Biochemist: The target is a bacterial cytochrome c domain-containing protein, with this sequence: MYLFYESEEIFMKKLTMYALLATSSLLASHSALAAGDKDKGKQLFQICANCHGEKARGNSDTKAPQLAGQYDWYLITQLKNFKAGIRGSDPKDINGATMRPMAMTLADDQAIEDVVAYITSMKPVKH

The starting binder is a nanobody: QVQLQESGGGLVQPGGSLRLSCAASGTIVSRNPLGWYRQAPGKERELVASIVPPGFTRYAESVEGRFTISRDNVKNTLYLQMNSLKPEDTAMYYCRDFFSQSWGQGTQVTVSS

Predicted complex (target, then binder):
């Protein structure tokens, strides 16, 4: 009778401990993004400058808008939308269709964070 | 798999010319952003010329007016025409496909008298 009670209590404690470990493992499965690295962002931006200009101030000849001075969350969202084809998939959207393959040169979300950190470090001009 | 093979490097006197070629496979040079980098001894690799669809080019200040990037879509080949070469142009030159982030093996350019 006493061994039966101790056995059930030990089993319940082990089950509780395994449940806590399982939930911790599930919560720890996400990869964390590091803060944007401006130096890596500068390197990533080199090809973007063909259209947006070296200081990200835009160019009307390439129809590339100014990016300097823009909110970082907006830039991140738009780059993700281009990569996903939410923007730039319709061939009637000529400028978006040009921008989408450029967004695809950013290999992952960390590359997006890095290039956006560099862009937002640059000062806009008033047009 | 993207493969990039540079050729056309060599020894040339100051003021001379060379044309570098980058034969590409597994990528389409007419659709992808491409560029030429160079690396001099003891220096970091630097972008000297780039071309993006539909044909917009950009040059490093040190080479603008002397170098011309171009492509041949039939041969699937990227070119760098280098004119008025200077000793400071001495470097290993690399082709890059920015879409796949692939590099060639490089071709040496040496400018000396």
């Amino acid at each position: 009778m006493y061994l039966f009670y101790e056995s059930e209590e030990i089993f319940m404690k082990k089950l509780t401990m395994y449940a806590l470990l399982a939930t911790s493992s599930l919560l720890a499965s996400h990869s964390a993004l590091a803060a944007g690295d401006k130096d890596k962002g500068k390197q990533l931006f080199q090809i973007c400058a063909n259209c947006h200009g070296e200081k990200a101030r835009g160019n009307s000849d390439t129809k590339a808008p100014q990016l300097a001075g823009q909110y970082d969350w907006y830039l991140i969202t738009q780059l993700k939308n281009f990569k996903a084809g939410i923007r730039g998939s319709d061939p009637k959207d000529i400028n978006g269709a040009t921008m989408r393959p450029m967004a695809m040169t950013l290999a992952d979300d960390q590359a997006i964070e890095d290039v956006v950190a560099y862009i937002t470090s640059m000062k806009p001009v008033k047009h | 798999q993207v493969q990039l093979q540079e050729s056309g490097g060599g020894l040339v006197q100051p003021g001379g010319s060379l044309r570098l070629s980058c034969a590409a496979s597994g990528t389409i040079v007419s659709r992808n952003p491409l560029g030429w980098y160079r690396q001099a001894p003891g220096k970091e690799r630097e972008l000297v010329a780039s071309i993006v669809p539909p044909g917009f080019t950009r040059y490093a200040e040190s080479v603008e007016g002397r170098f011309t990037i171009s492509r041949d879509n039939v041969k699937n080949t990227l070119y760098l025409q280098m004119n008025s070469l200077k000793p400071e142009d001495t470097a290993m030159y690399y082709c890059r496909d920015f879409f796949s982030q692939s590099w060639g093996q490089g071709t040496q350019v040496t400018v000396s008298s």

Where do they meet?

Structural biologist: On a mostly helical surface of the target. The binder's CDR2 lies against target Ile47, Asn50 and Glu54, CDR1 against Ile47 and Met102, and CDR3 against Ile47, Met104 and Thr105. Numbering runs sequentially along each chain, not by an antibody scheme. All structures and binding effects here are computed, not measured.

Biochemist: Does the first candidate, Phe56Trp + Gln101Tyr, favour or disfavour binding?

Structural biologist: It strongly disfavours predicted binding. In the starting binder, Phe56 in CDR2 rests on target Cys51 and Thr62, and Gln101 in CDR3 hydrogen-bonds to the backbone of target Thr105. The variant has no reliable placement. Either larger ring might be hard to accommodate.

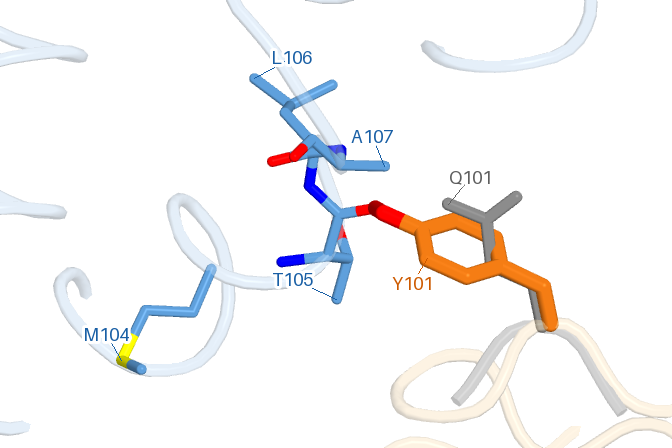
Gln101Tyr near target Met104, Thr105 and Ala107, with the old side chain gray, the new one orange and target residues blue. The close-ups each come from a single predicted structure, whose polar contacts are dashed; only those that persist from model to model count as bonds in the text.

Biochemist: Should I prioritize Pro33Leu + Arg58Ser?

Structural biologist: No, predicted binding falls sharply. Binder Pro33 in CDR1 sits against target Ile47 and Met102, while Arg58 in CDR2 forms a salt bridge with target Glu54. Serine cannot supply that charge and leucine adds bulk; either may explain why no dependable complex emerges.

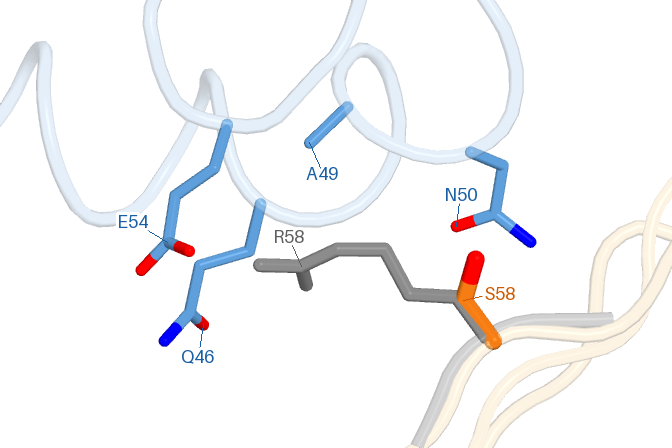
Arg58Ser, overlaid on the earlier pose, near target Ala49, Asn50 and Glu54.

Biochemist: Does Pro33Ala + Phe99Leu outperform the running best?

Structural biologist: Yes, it is predicted to, and both replacements carry forward. Binder Ala33 keeps proline's contacts with target Ile47 and Met102, Leu99 in CDR3 takes over the packing on target Met104, and binder Arg58 now also packs against target Glu54. Smaller nonpolar groups may settle more easily here, though neither replacement can be credited alone.

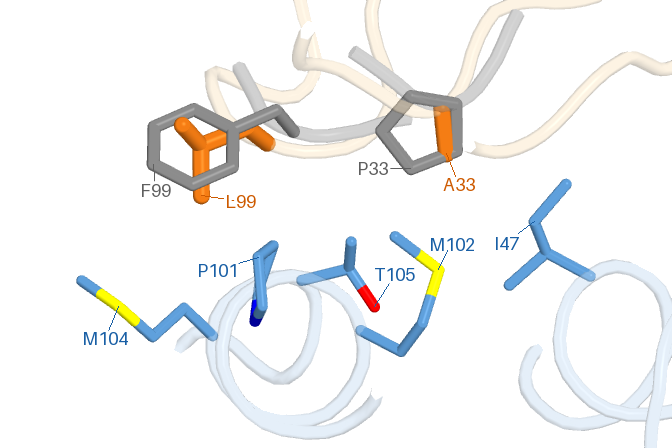
Pro33Ala + Phe99Leu beside target Ile47, Met102 and Met104.

Biochemist: With Ser50Tyr, would binding suffer?

Structural biologist: Yes, severely, according to the prediction. The binder's Ser50 in CDR2 hydrogen-bonds to the target's Asn50. Tyrosine carries its hydroxyl much farther out, on a ring that probably lacks room, and the binder's position becomes uncertain.

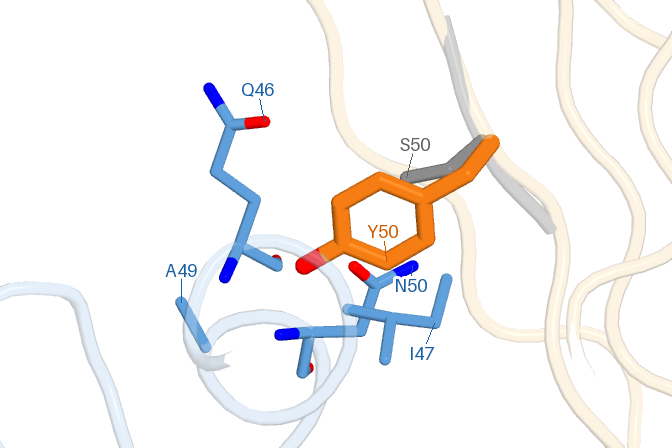
Ser50Tyr, overlaid on the earlier pose, near target Gln46, Ile47 and Asn50.

Biochemist: Is Arg58Trp + Leu99Gly predicted to bind more strongly?

Structural biologist: No, it appears far weaker, with no credible binding arrangement. Besides its salt bridge, binder Arg58 hydrogen-bonds to the backbone of target Gln46 and lies along Ala49 and Asn50. Tryptophan lacks its charge, and glycine leaves no side chain to cover target Met104.

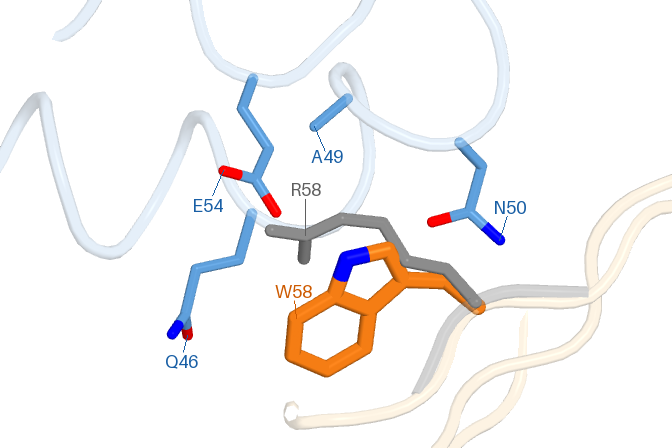
Arg58Trp, overlaid on the earlier pose, near target Gln46, Asn50 and Glu54.

Biochemist: How does Leu99His + Gln101Leu affect binding?

Structural biologist: It is heavily disfavoured in the prediction. Binder His99 leaves target Met104 for Pro101 and Thr105, hydrogen-bonding to that proline's backbone. Binder Leu101 cannot make glutamine's hydrogen bond and only grazes target Thr105 and Ala107. The new bond apparently doesn't repay the losses.

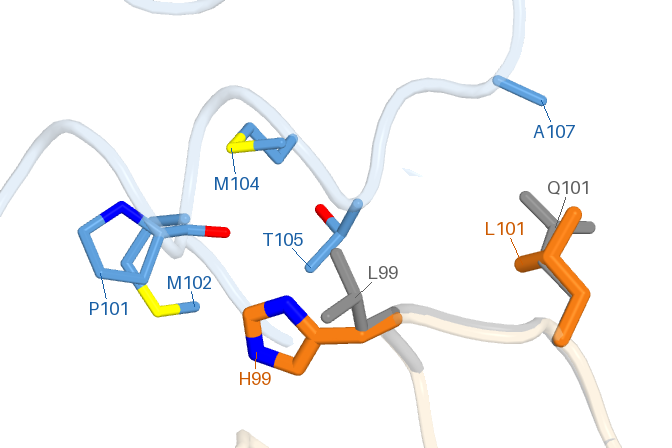
Leu99His + Gln101Leu beside target Pro101, Met104 and Thr105.

Biochemist: Is Arg58Ile worth prioritizing?

Structural biologist: No, expected binding drops steeply, and the complex is no longer well defined. Isoleucine offers neither the salt bridge to target Glu54 nor the hydrogen bond to target Gln46. As a lone replacement, it suggests that nonpolar bulk cannot stand in for arginine's long reach and charged tip.

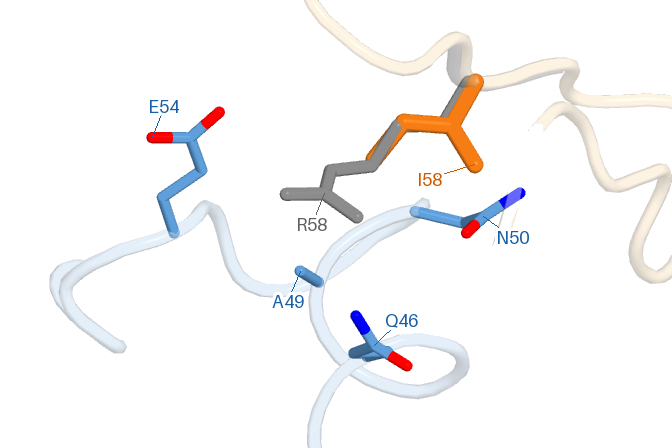
Arg58Ile, overlaid on the earlier pose, near target Gln46, Ala49 and Glu54.

Biochemist: Does Ser50Arg + Phe56Lys beat the running best?

Structural biologist: No, it is predicted to underperform by a wide margin, without a trustworthy pose. Long, positive side chains replace both the small hydroxyl bonded to target Asn50 and the ring on target Cys51 and Thr62. Crowding or buried charge could be responsible.

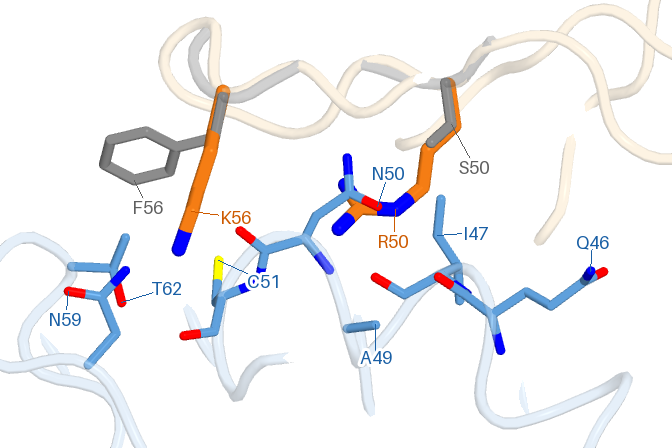
Ser50Arg + Phe56Lys, overlaid on the earlier pose, near target Asn50, Cys51 and Thr62.

Biochemist: Would Ala33Leu + Leu99Phe cost any binding?

Structural biologist: Yes, a great deal, as modelled. Binder Leu33 keeps target Met102 but loses Ile47, while Phe99 still meets target Met104. Elsewhere, binder Tyr37 gains a hydrogen bond to target Gln46, and binder Phe98 loses target Thr105. The added bulk may shift how the binder sits.

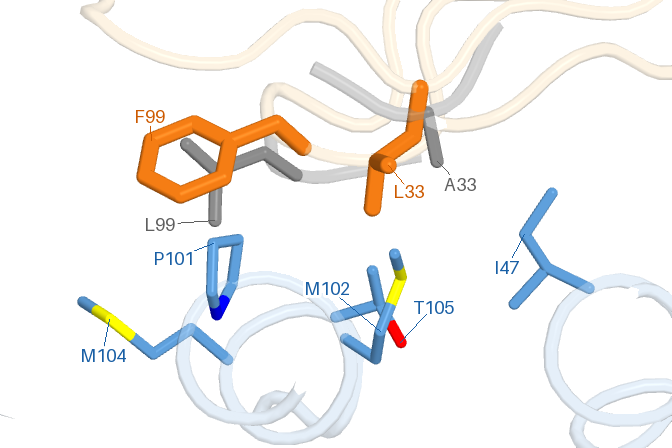
Ala33Leu + Leu99Phe beside target Ile47, Met102 and Met104.

Biochemist: Is Ala33Gly + Phe56Glu expected to bind more tightly?

Structural biologist: No, it looks much weaker and finds no convincing placement. Glycine removes the methyl group touching target Ile47 and Met102, and glutamate puts a charge where a ring covered target Cys51 and Thr62. Both plausibly sacrifice nonpolar packing.

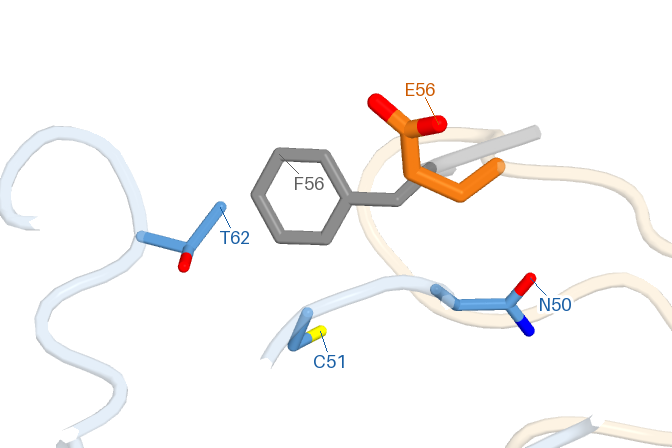
Phe56Glu beside target Asn50, Cys51 and Thr62.

Biochemist: Does Val52Asn + Gln101Ile help or hinder binding?

Structural biologist: It greatly hinders predicted binding, leaving the pose unresolved. Binder Val52 in CDR2 nestles among target Ile47, Asn50 and Met102, a largely nonpolar spot that may suit asparagine poorly. Isoleucine, meanwhile, cannot keep glutamine's bond to the backbone of target Thr105.

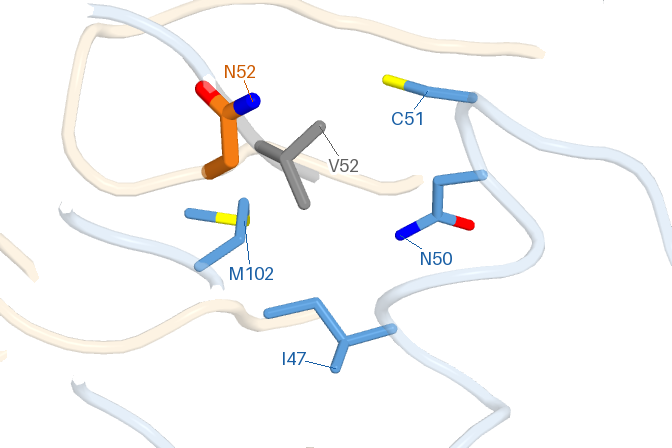
Val52Asn among target Ile47, Asn50 and Met102.

Biochemist: Should Pro53Ile + Leu99Ile be a priority?

Structural biologist: No, computed binding falls a long way. Binder Pro53 in CDR2 touches target Met102, and isoleucine there reaches Thr98 and Pro101 as well. Binder Ile99, however, trades target Met104 for Pro101. Losing that methionine contact, or proline's hold on the loop shape, may outweigh the extra packing.

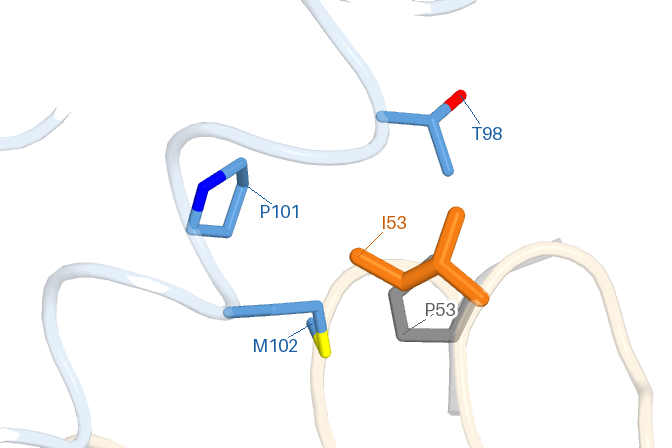
Pro53Ile beside target Thr98, Pro101 and Met102.

Biochemist: Does Ala33Met + Leu99Met do better than the running best?

Structural biologist: No, it is predicted to do far worse, with no reliable complex. Both positions stay nonpolar, but methionine is longer and more flexible. It may overfill alanine's space against target Ile47 and Met102, or cover target Met104 less snugly than leucine.

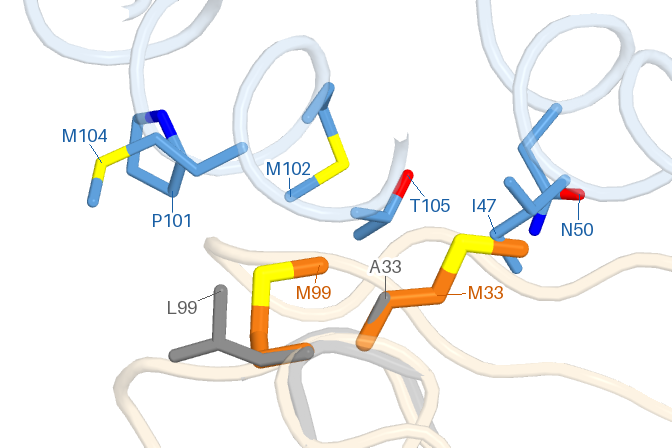
Ala33Met + Leu99Met, overlaid on the earlier pose, near target Ile47, Met102 and Met104.

Biochemist: Would binding suffer with Arg31Glu + Asn32Thr?

Structural biologist: No, predicted binding actually improves, and the pair joins the running best. Neither of these CDR1 positions touches the target consistently, before or after, so contacts don't explain the gain. An effect on loop shape or overall charge is conceivable.

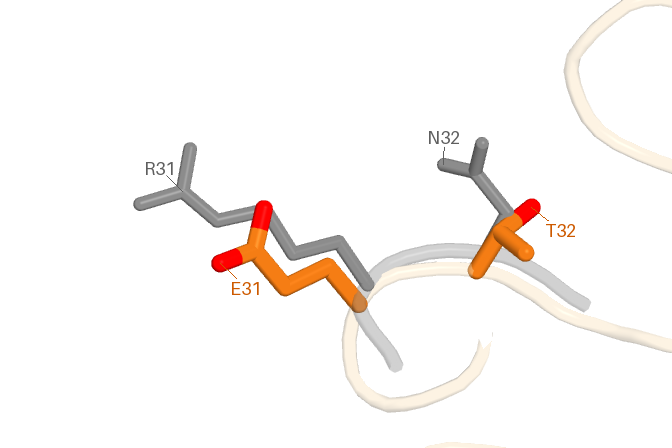
Arg31Glu + Asn32Thr, with no target residue close enough to be drawn.

Biochemist: Is Arg58Asn predicted to strengthen binding?

Structural biologist: No, it appears to weaken it greatly. Binder Asn58 still touches target Asn50, but the Glu54 salt bridge, the Gln46 backbone bond and the Ala49 packing all disappear. A short, neutral polar side chain seems no substitute for arginine.

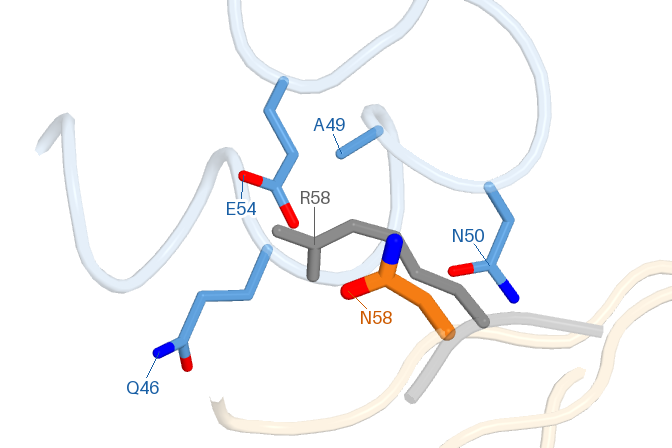
Arg58Asn near target Gln46, Ala49, Asn50 and Glu54.

Biochemist: Is Ile51Phe favourable or unfavourable for binding?

Structural biologist: Very unfavourable, by the prediction. Either residue at this CDR2 position merely brushes target Asn50. However, neighbouring binder Ser50 loses a backbone hydrogen bond that it makes to that asparagine in the running best, so the ring may disturb the strand indirectly.

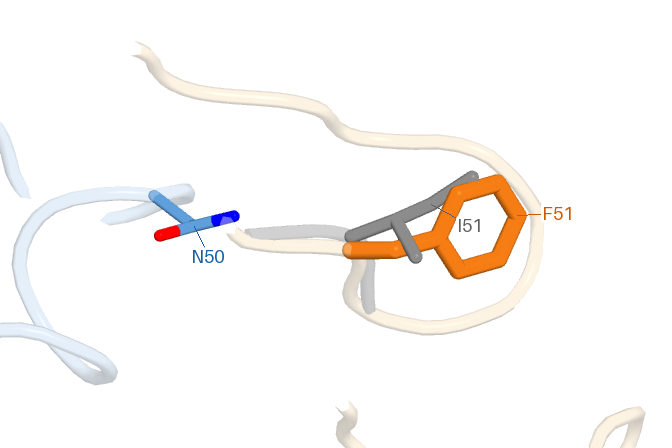
Ile51Phe near target Asn50.

Biochemist: Should I put Ser50Asp high on my list?

Structural biologist: No, modelled binding plunges and the pose becomes uncertain. Binder Ser50 holds target Asn50 through both backbone and side chain. Aspartate is only modestly larger, but it brings a negative charge and cannot donate a hydrogen bond as the hydroxyl can, which probably suits this close fit poorly.

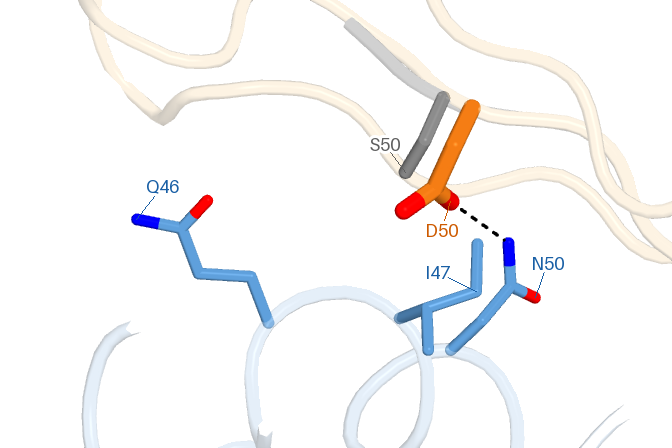
Ser50Asp near target Gln46, Ile47 and Asn50.

Biochemist: Does Phe56Val outperform the running best?

Structural biologist: Yes, it is predicted to, and it carries forward. Binder Val56 keeps the backbone hydrogen bond to target Asn50 and the contacts with Cys51 and Thr62, and now packs against Asn50 too. The ring seems unnecessary, and a compact nonpolar group may fit more closely.

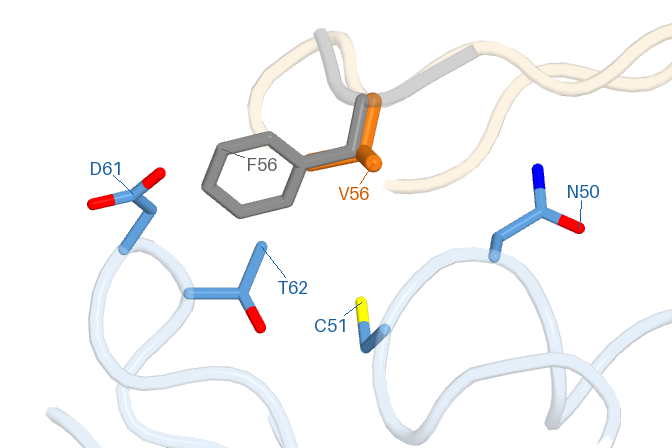
Phe56Val beside target Asn50, Cys51 and Thr62.

Biochemist: Would Ser50Asn + Leu99Val hurt binding?

Structural biologist: Yes, predicted binding declines. The binder's new Asn50 still hydrogen-bonds to target Asn50 and gains target Ile47, but loses its backbone bond. Shorter Val99 only skims target Pro101, Met104 and Thr105. Binder Ala33 and Val52 lose target Ile47, and Val56 loses target Thr62, suggesting a general loosening.

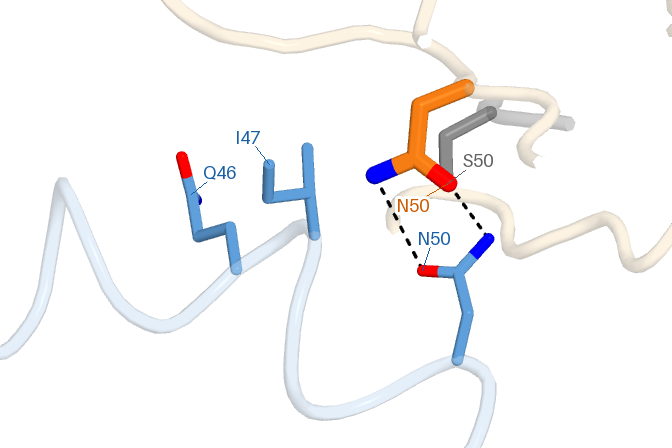
Ser50Asn beside target Gln46, Ile47 and Asn50.

Biochemist: Which design comes out best overall?

Structural biologist: The one carrying Arg31Glu + Asn32Thr + Pro33Ala + Phe56Val + Phe99Leu. It is predicted to bind far better than the start, with a confidently modelled interface. Its sequence is: QVQLQESGGGLVQPGGSLRLSCAASGTIVSETALGWYRQAPGKERELVASIVPPGVTRYAESVEGRFTISRDNVKNTLYLQMNSLKPEDTAMYYCRDFLSQSWGQGTQVTVSS

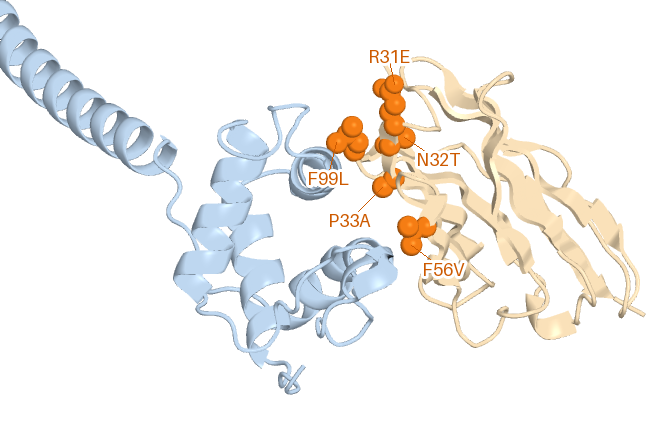
The final complex, with the target pale blue, the binder pale orange and side chains that differ from the start as orange spheres.

Biochemist: So what does this target want from a binder?

Structural biologist: The predictions favour a close-fitting CDR2 around target Asn50. That means a small, neutral hydroxyl at binder position 50, compact nonpolar valines at 52 and 56, and arginine at 58 to reach target Glu54 and the Gln46 backbone. Single replacements support the choices at 50, 56 and 58 most directly.

Around that core, they favour binder Ala33 against target Ile47 and Met102, Leu99 on target Met104, and Gln101 bonded to the backbone of target Thr105, though that evidence comes from paired replacements. Glu31 with Thr32 helps for unclear reasons. Binder Leu47 on target Gln46, and Phe98 on target Ile47 and Thr105, complete the interface but go untested.

The predictions argue against removing binder Arg58, adding bulk or charge at 50, or placing a ring at 51. Less certainly, they discourage long side chains at 33, charge at 56, and anything at 99 that gives up target Met104.